# Shaping a nanobody against a cupin protein

The target, a quercetin dioxygenase-like cupin family protein from Actinomycetes: MTSRSATGTGPAGRTAREADEARVLCDTRALAESPPLPGGVLWKLAESGRQLDANVVRLAPGDRITAHTETQLDVMLLVVSGDGVLGAGPADEPRPLTEGALAWLPHGAPRSITAGETGLTYVTVHPRRPGMRIGTRPGT

The starting nanobody: EVKLVESGGGLVQPGGSLRLSCAASGSTSGVRIMGWYRQTPGKQRDLVADIVSADLIEYGDSVKGRFTISRDNTKNTVYLQMNSLKPEDTAVYYCYGQNLLVPSYWGQGTQVTVSS

The two are predicted to dock like this:
Amino acid sequence: MTSRSATGTGPAGRTAREADEARVLCDTRALAESPPLPGGVLWKLAESGRQLDANVVRLAPGDRITAHTETQLDVMLLVVSGDGVLGAGPADEPRPLTEGALAWLPHGAPRSITAGETGLTYVTVHPRRPGMRIGTRPGT
Amino acid sequence: EVKLVESGGGLVQPGGSLRLSCAASGSTSGVRIMGWYRQTPGKQRDLVADIVSADLIEYGDSVKGRFTISRDNTKNTVYLQMNSLKPEDTAVYYCYGQNLLVPSYWGQGTQVTVSS
Repeated sequence: MTSRSATGTGPAGRTAREADEARVLCDTRALAESPPLPGGVLWKLAESGRQLDANVVRLAPGDRITAHTETQLDVMLLVVSGDGVLGAGPADEPRPLTEGALAWLPHGAPRSITAGETGLTYVTVHPRRPGMRIGTRPGT
Repeated sequence: EVKLVESGGGLVQPGGSLRLSCAASGSTSGVRIMGWYRQTPGKQRDLVADIVSADLIEYGDSVKGRFTISRDNTKNTVYLQMNSLKPEDTAVYYCYGQNLLVPSYWGQGTQVTVSS
């Protein structure tokens, strides 16, 4: 896997065209099939000036993200592989997470995630948290 | 609950070096990404660096080539080696940690001052 980080502002640094071009960032199905990295995050968006954050995450079989509420950010979650369960709150019935499921995790709604027997690999996408800045792209 | 404690800040001359440390304690099993943001008065916090592993590191554009982030998972500690420091690097440096989803955890901050 080649590092996505670019060198600083030197003459041989990454051109503005590369930073601004639409491109394929990764193959999430290939990531799901490779050996997991320590920490469970397989890939994260690292583009300068980005307005979104995104992560590809693997939970080992039986791993759980305990109940929590995100108060600022809406999150979309796409299951790439494996299986699991989405909990919405103590009174709500848990929902299965299967390959291809696209889950809506709105701000203010409690949720939890439990990976099933095969583990669970998913992508999250959400806005950048207010008050936090990633550097600007060159030429802006 | 996760607690993050920064250390290693201080006053240094331009061109000098500092090494920051951030130790995580408490319920750290969910902390997958660790890193540093910095803030000058009246501005938003800027990304300095974050790390998942040696192969998954992001640097802010203004620090690439001068700063190096590393992580010791056995100690739940992240380090920031800052070389070739400039007056523009003067800021409060905040450690942060991020679990598999949001929210993030923040340290109290450590002051770095680069001045002649």

The site is a set of target strands bearing V41, K44, V57 and I65, bordered by loops carrying R50, H68 and R129. The binder's CDR1 and CDR2 loops lie near target V41, while CDR3 reaches toward target I65 and H126. Numbering is sequential along each chain, not by an antibody scheme.

All structures, and all gains or losses in binding, are computed rather than measured. Each candidate changes the incumbent, the best binder so far.

## Candidate 1

What follows from P to T at position 103 and S to A at position 104?

Prediction: The pair is computed to be strongly favorable and becomes the incumbent. Both old CDR3 residues only graze the target. T103 now hydrogen-bonds to target H68, and A104 rests against target R129. Removing proline may also free the loop to settle, as binder V102 gains contact with target V75 and T124.

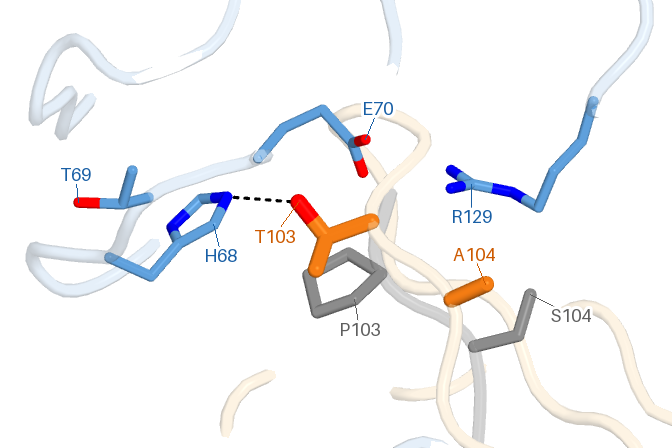
P to T at 103 and S to A at 104, old side chains gray and new orange, with target H68, E70 and R129 in blue. Each close-up shows one of several predicted models, with close polar atoms joined by dashes; the description keeps to bonds found in a majority of the models.

## Candidate 2

How does I to Y at position 33 fare with A to I at position 104?

Prediction: The predicted effect is negative. Y33 keeps isoleucine's contacts with target V41 and K44 and hydrogen-bonds to target N55, while I104 adds target M132. However, binder Q98 loses its own bond to N55, so the tyrosine may merely displace an existing partner.

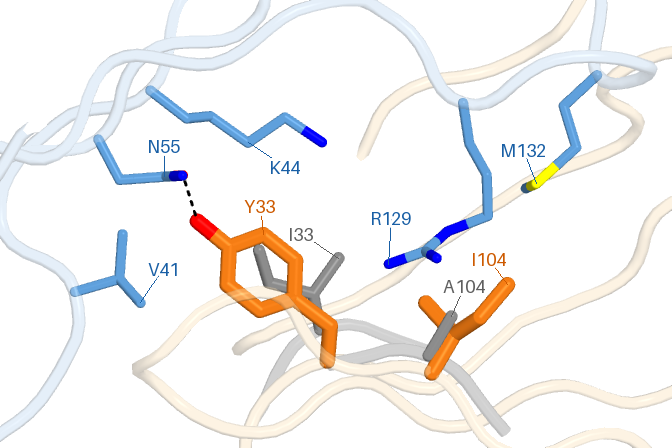
I to Y at 33 and A to I at 104, near target V41, N55 and R129.

## Candidate 3

What about L to A at position 101 and Y to S at position 105?

Prediction: This is computed to be strongly unfavorable. L101 nestles among target I65, H68, I113 and Y122; alanine reaches only I65. Neither residue at 105 holds a steady contact, so an emptied hydrophobic pocket is the likelier cause.

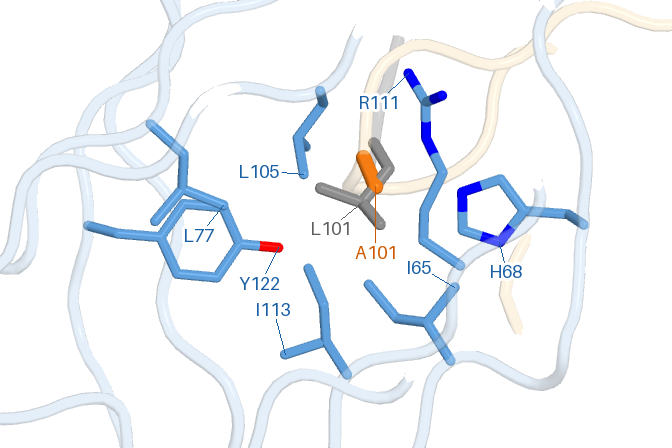
L to A at 101, among target I65, H68, I113 and Y122.

## Candidate 4

What comes of R to Q at position 32 and L to M at position 56?

Prediction: The predicted effect is positive, and both changes are carried forward. R32 hydrogen-bonds to the backbone of target G39; the shorter Q32 lies along target G40 and V41 and bonds to the V41 backbone. M56 only brushes the strand that leucine touched at V41, which suggests, without proving, that glutamine supplies the gain.

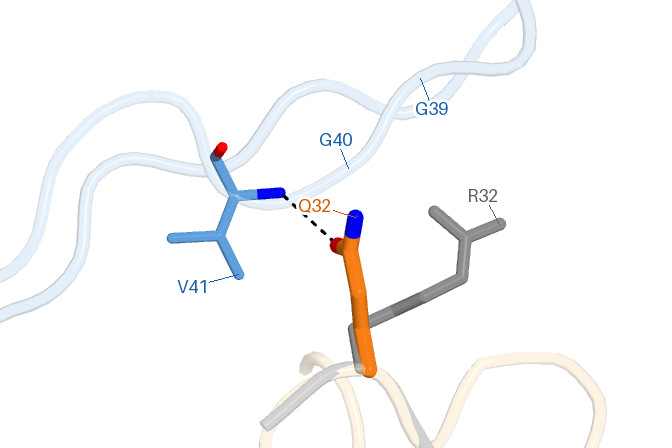
R to Q at 32, beside target G39, G40 and V41.

## Candidate 5

How do L to Y at position 100, L to Q at position 101 and Y to R at position 105 combine?

Prediction: They are computed to be unfavorable. Y100 reaches further, to target L59 and I65, but polar Q101 gives up target I113 and Y122, and R105 finds no steady partner. The binder shifts, loosening CDR1 from target G40 and V41.

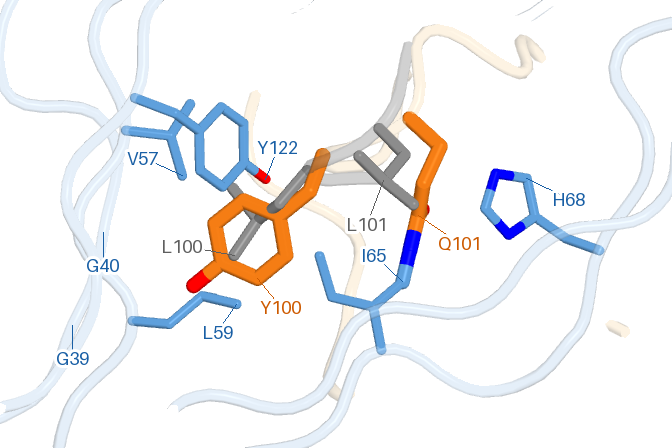
L to Y at 100 and L to Q at 101, near target V57, I65 and Y122.

## Candidate 6

What happens with L to W at position 101 and T to H at position 103?

Prediction: The predicted effect is negative. W101 extends to target L77 and L105 but leaves Y122, and H103 lacks threonine's hydrogen bond to target H68. Backbone bonds to target V41 and E70 also disappear, plausibly outweighing the wider hydrophobic contact.

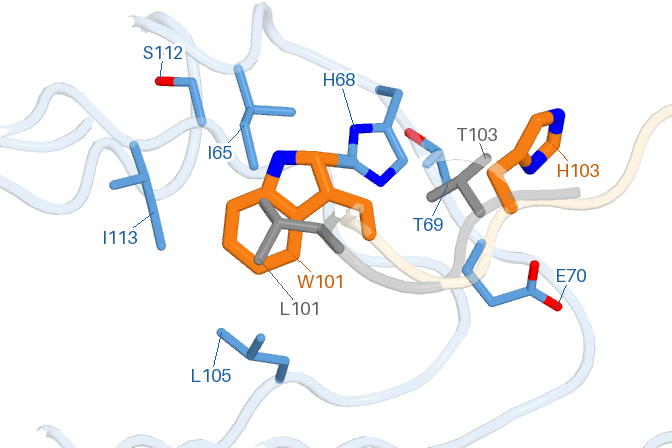
L to W at 101 and T to H at 103, near target H68, L105 and I113.

## Candidate 7

How does the binder respond to N to S at position 99 and V to S at position 102?

Prediction: The pair is computed to be unfavorable. S99 preserves the hydrogen bond to target H68. S102 bonds to target T124 but loses valine's contact with target V75, suggesting that nonpolar fit matters more here.

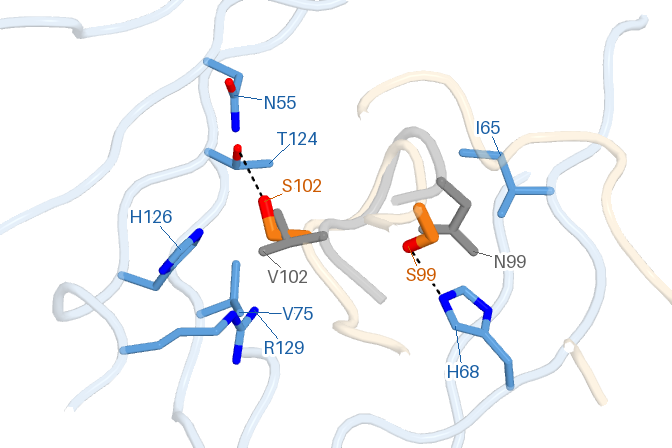
N to S at 99 and V to S at 102, near target H68, V75 and T124.

## Candidate 8

And N to D at position 99 with V to T at position 102?

Prediction: Here the predicted effect is negative. D99 forfeits the hydrogen bond to target H68. T102 resembles valine in shape and retains target V75 and H126, but loses T124. Either change could be responsible.

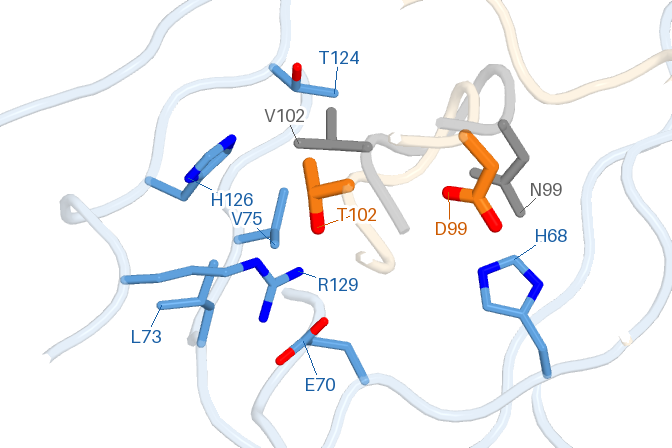
N to D at 99 and V to T at 102, near target H68, V75 and H126.

## Candidate 9

What results from E to W at position 58 and V to H at position 102?

Prediction: The predicted effect is strongly negative. W58 still touches target K44 but cannot replace glutamate's salt bridges to K44 and R50. H102 hydrogen-bonds to target N55, T124 and H126 while leaving V75. The new bonds apparently cannot repay the lost charge pairing and nonpolar contact.

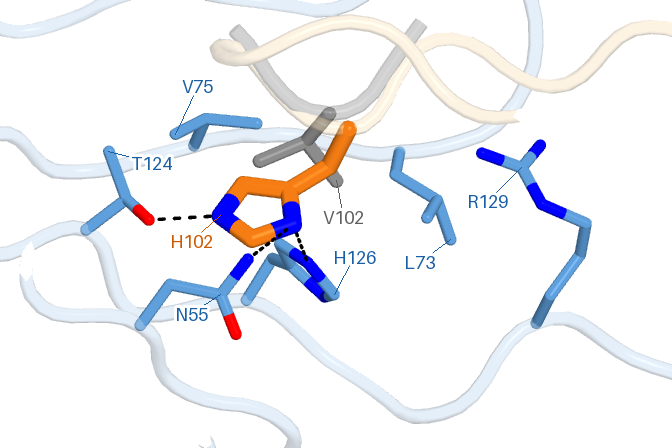
V to H at 102, among target N55, V75, T124 and H126.

## Candidate 10

What about E to Q at position 58, L to W at position 100 and A to D at position 104?

Prediction: The trio is computed to be strongly unfavorable. Neutral Q58 trades its salt bridges for a hydrogen bond to target R50. W100 reaches target L59 and I65 but loses the backbone bond to target Y122, and CDR1 slips from target V41. D104 pairs with target R129 while surrendering a backbone bond to target E70.

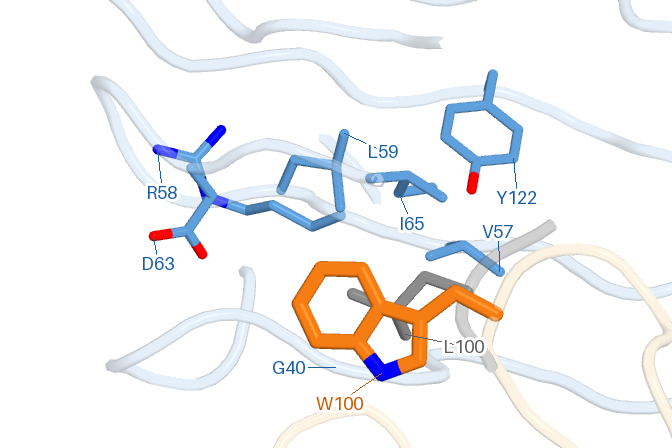
L to W at 100, near target V57, L59 and I65.

## Candidate 11

How do V to A at position 52, N to R at position 99 and L to V at position 101 fare?

Prediction: They are computed to be unfavorable. A52 still meets target V41, but R99 bonds to target T66 instead of H68, and the binder shifts. V101 replaces leucine's pocket contacts with a backbone bond to target H68, probably because it is too short.

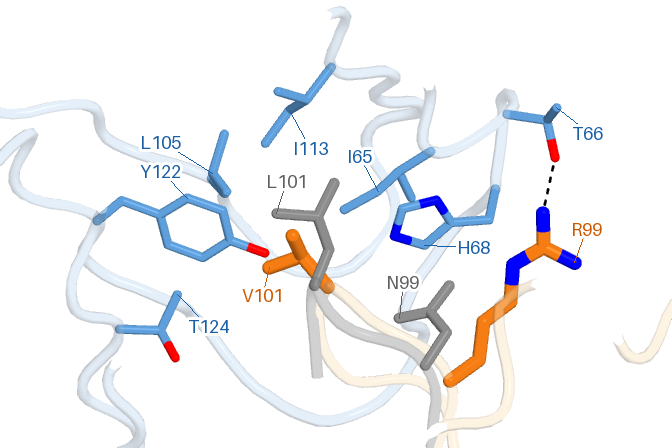
N to R at 99 and L to V at 101, near target T66, H68 and I113.

## Candidate 12

What follows from V to R at position 102 and Y to R at position 105?

Prediction: A large negative effect is predicted. R102 abandons target V75, T124 and H126 for T66 and H68, as though too long and polar for valine's niche. R105 has no lasting contact, and the binder shifts, weakening CDR1's hold on target V41.

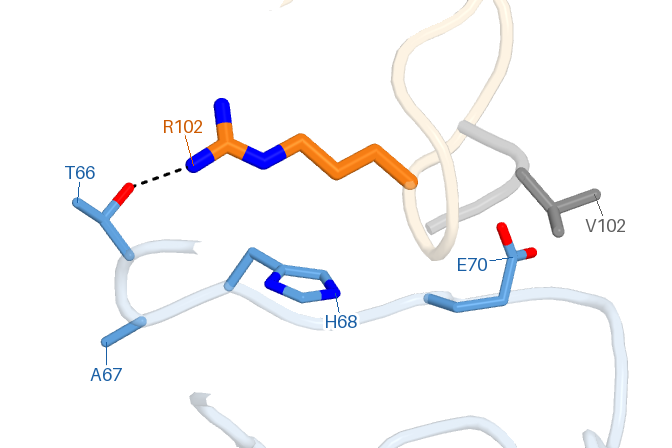
V to R at 102 near target T66 and H68, with the old binder laid onto the new pose.

## Candidate 13

What of M to V at position 56, L to Y at position 100 and A to Y at position 104?

Prediction: The set is computed to be strongly unfavorable. V56 loses methionine's light touch, while Y104 adds target L73. Y100 hydrogen-bonds to the backbone of target G40, but binder Q32 loses its contact there and its bond to target V41. The ring may crowd glutamine out.

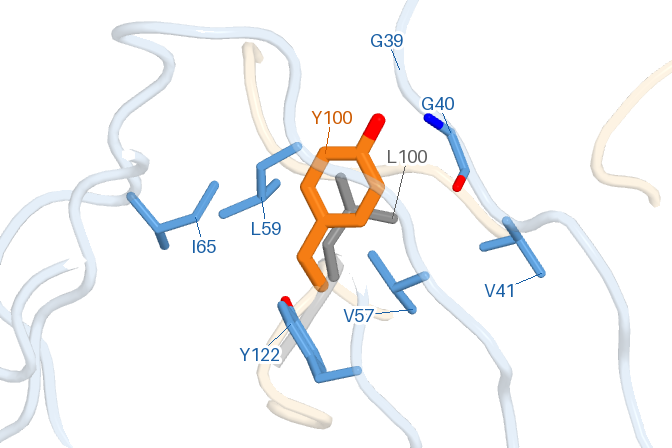
L to Y at 100, beside target G40, V41 and V57.

## Candidate 14

How do G to N at position 30, Q to E at position 98 and T to R at position 103 combine?

Prediction: They are computed to be favorable and join the incumbent. N30 hydrogen-bonds to the backbone of target R64, where glycine had no steady contact. E98 preserves the bond to target N55. R103 stays against target H68 but bonds to the target T69 backbone instead. No change is tested alone, so credit cannot be assigned.

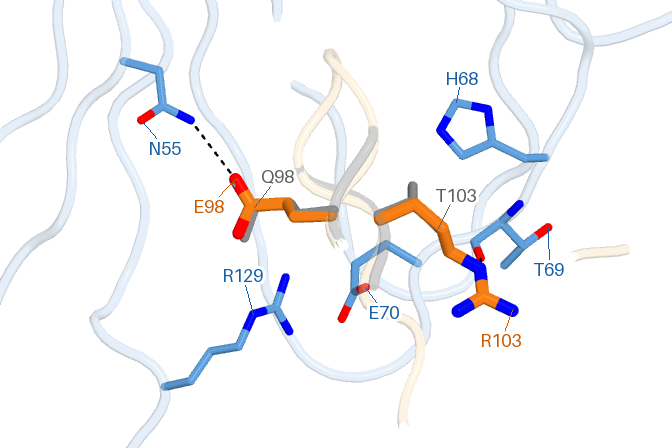
Q to E at 98 and T to R at 103, near target N55, H68 and T69.

## Candidate 15

What comes of N to Y at position 30, E to R at position 98 and A to P at position 104?

Prediction: The predicted effect is strongly negative. Y30 and R98 keep their predecessors' hydrogen bonds, and R98 adds a salt bridge to target D53. Proline has no backbone NH, and the bond from 104 to target E70 vanishes, as does binder R103's bond to target T69. A distorted CDR3 could explain this.

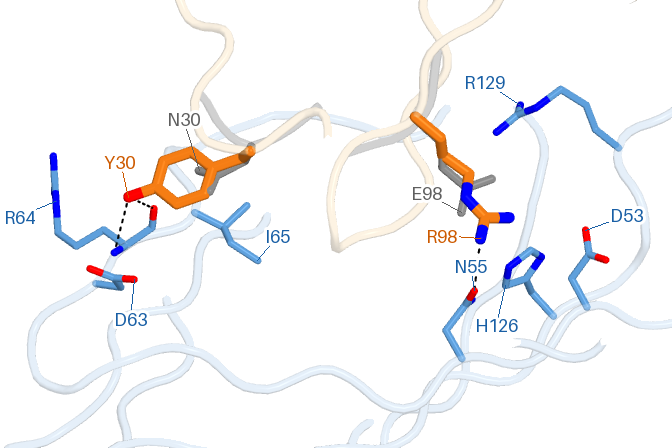
N to Y at 30 and E to R at 98, near target D53, N55 and R64.

## Candidate 16

What happens with Y to R at position 96 and L to Y at position 101?

Prediction: The pair is computed to be strongly unfavorable. Y96 hydrogen-bonds to target R129, whereas R96 brings a like charge close, probably repelling it. Y101 loses target Y122, and the binder shifts, breaking bonds to target R64 and N55.

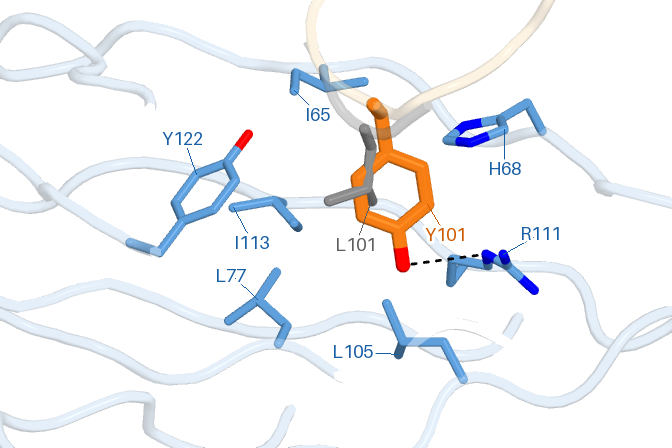
L to Y at 101, among target I65, I113 and Y122.

## Candidate 17

How do L to Y at position 100, L to V at position 101 and A to S at position 104 fare?

Prediction: A large negative effect is predicted. Y100 gains target L59 and I65, but binder Q32 again lets go of target G40 and V41. V101 falls short of target I113 and Y122, and S104 exchanges the backbone bond to target E70 for a bond to target R129.

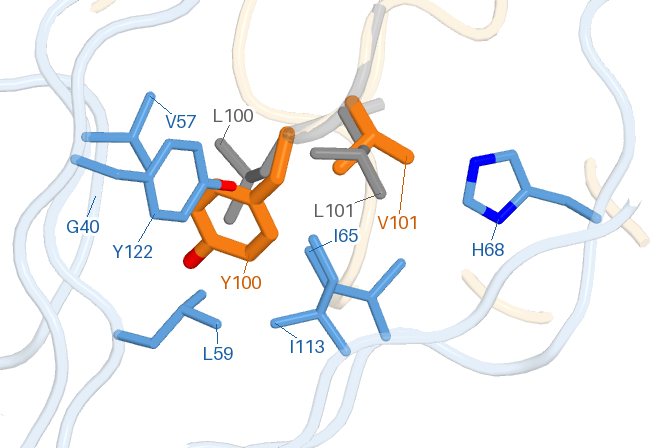
L to Y at 100 and L to V at 101, near target V57, I65 and I113.

## What the target wants

The best design is candidate 14, predicted to bind far better than the start: EVKLVESGGGLVQPGGSLRLSCAASGSTSNVQIMGWYRQTPGKQRDLVADIVSADMIEYGDSVKGRFTISRDNTKNTVYLQMNSLKPEDTAVYYCYGENLLVRAYWGQGTQVTVSS

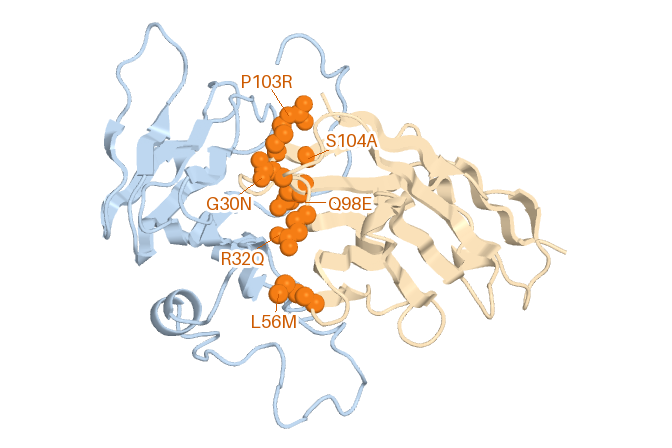
The final complex, target pale blue and binder pale orange, with side chains that differ from the start as orange spheres.

The predictions favor a CDR3 core of medium-sized aliphatic side chains: L100 against target V57, L101 among target I65, I113 and Y122, and V102 against target V75, T124 and H126. Every candidate that replaces one of them fares worse, though always alongside other changes.

Around this core, they favor polar side chains that reach the target's backbone: N30 to R64, Q32 to V41 and R103 to T69. Binder E98 bonds to target N55, while Y96 and the small A104 meet target R129. In CDR2, acidic D50 and E58 complement target K44, with E58 also pairing with target R50.

The predictions argue against aromatic rings at binder positions 100 to 102, shrinking L101, polar replacements for V102, neutralizing E58 and placing a positive charge at 96. Extra contacts tend not to pay when they cost existing ones.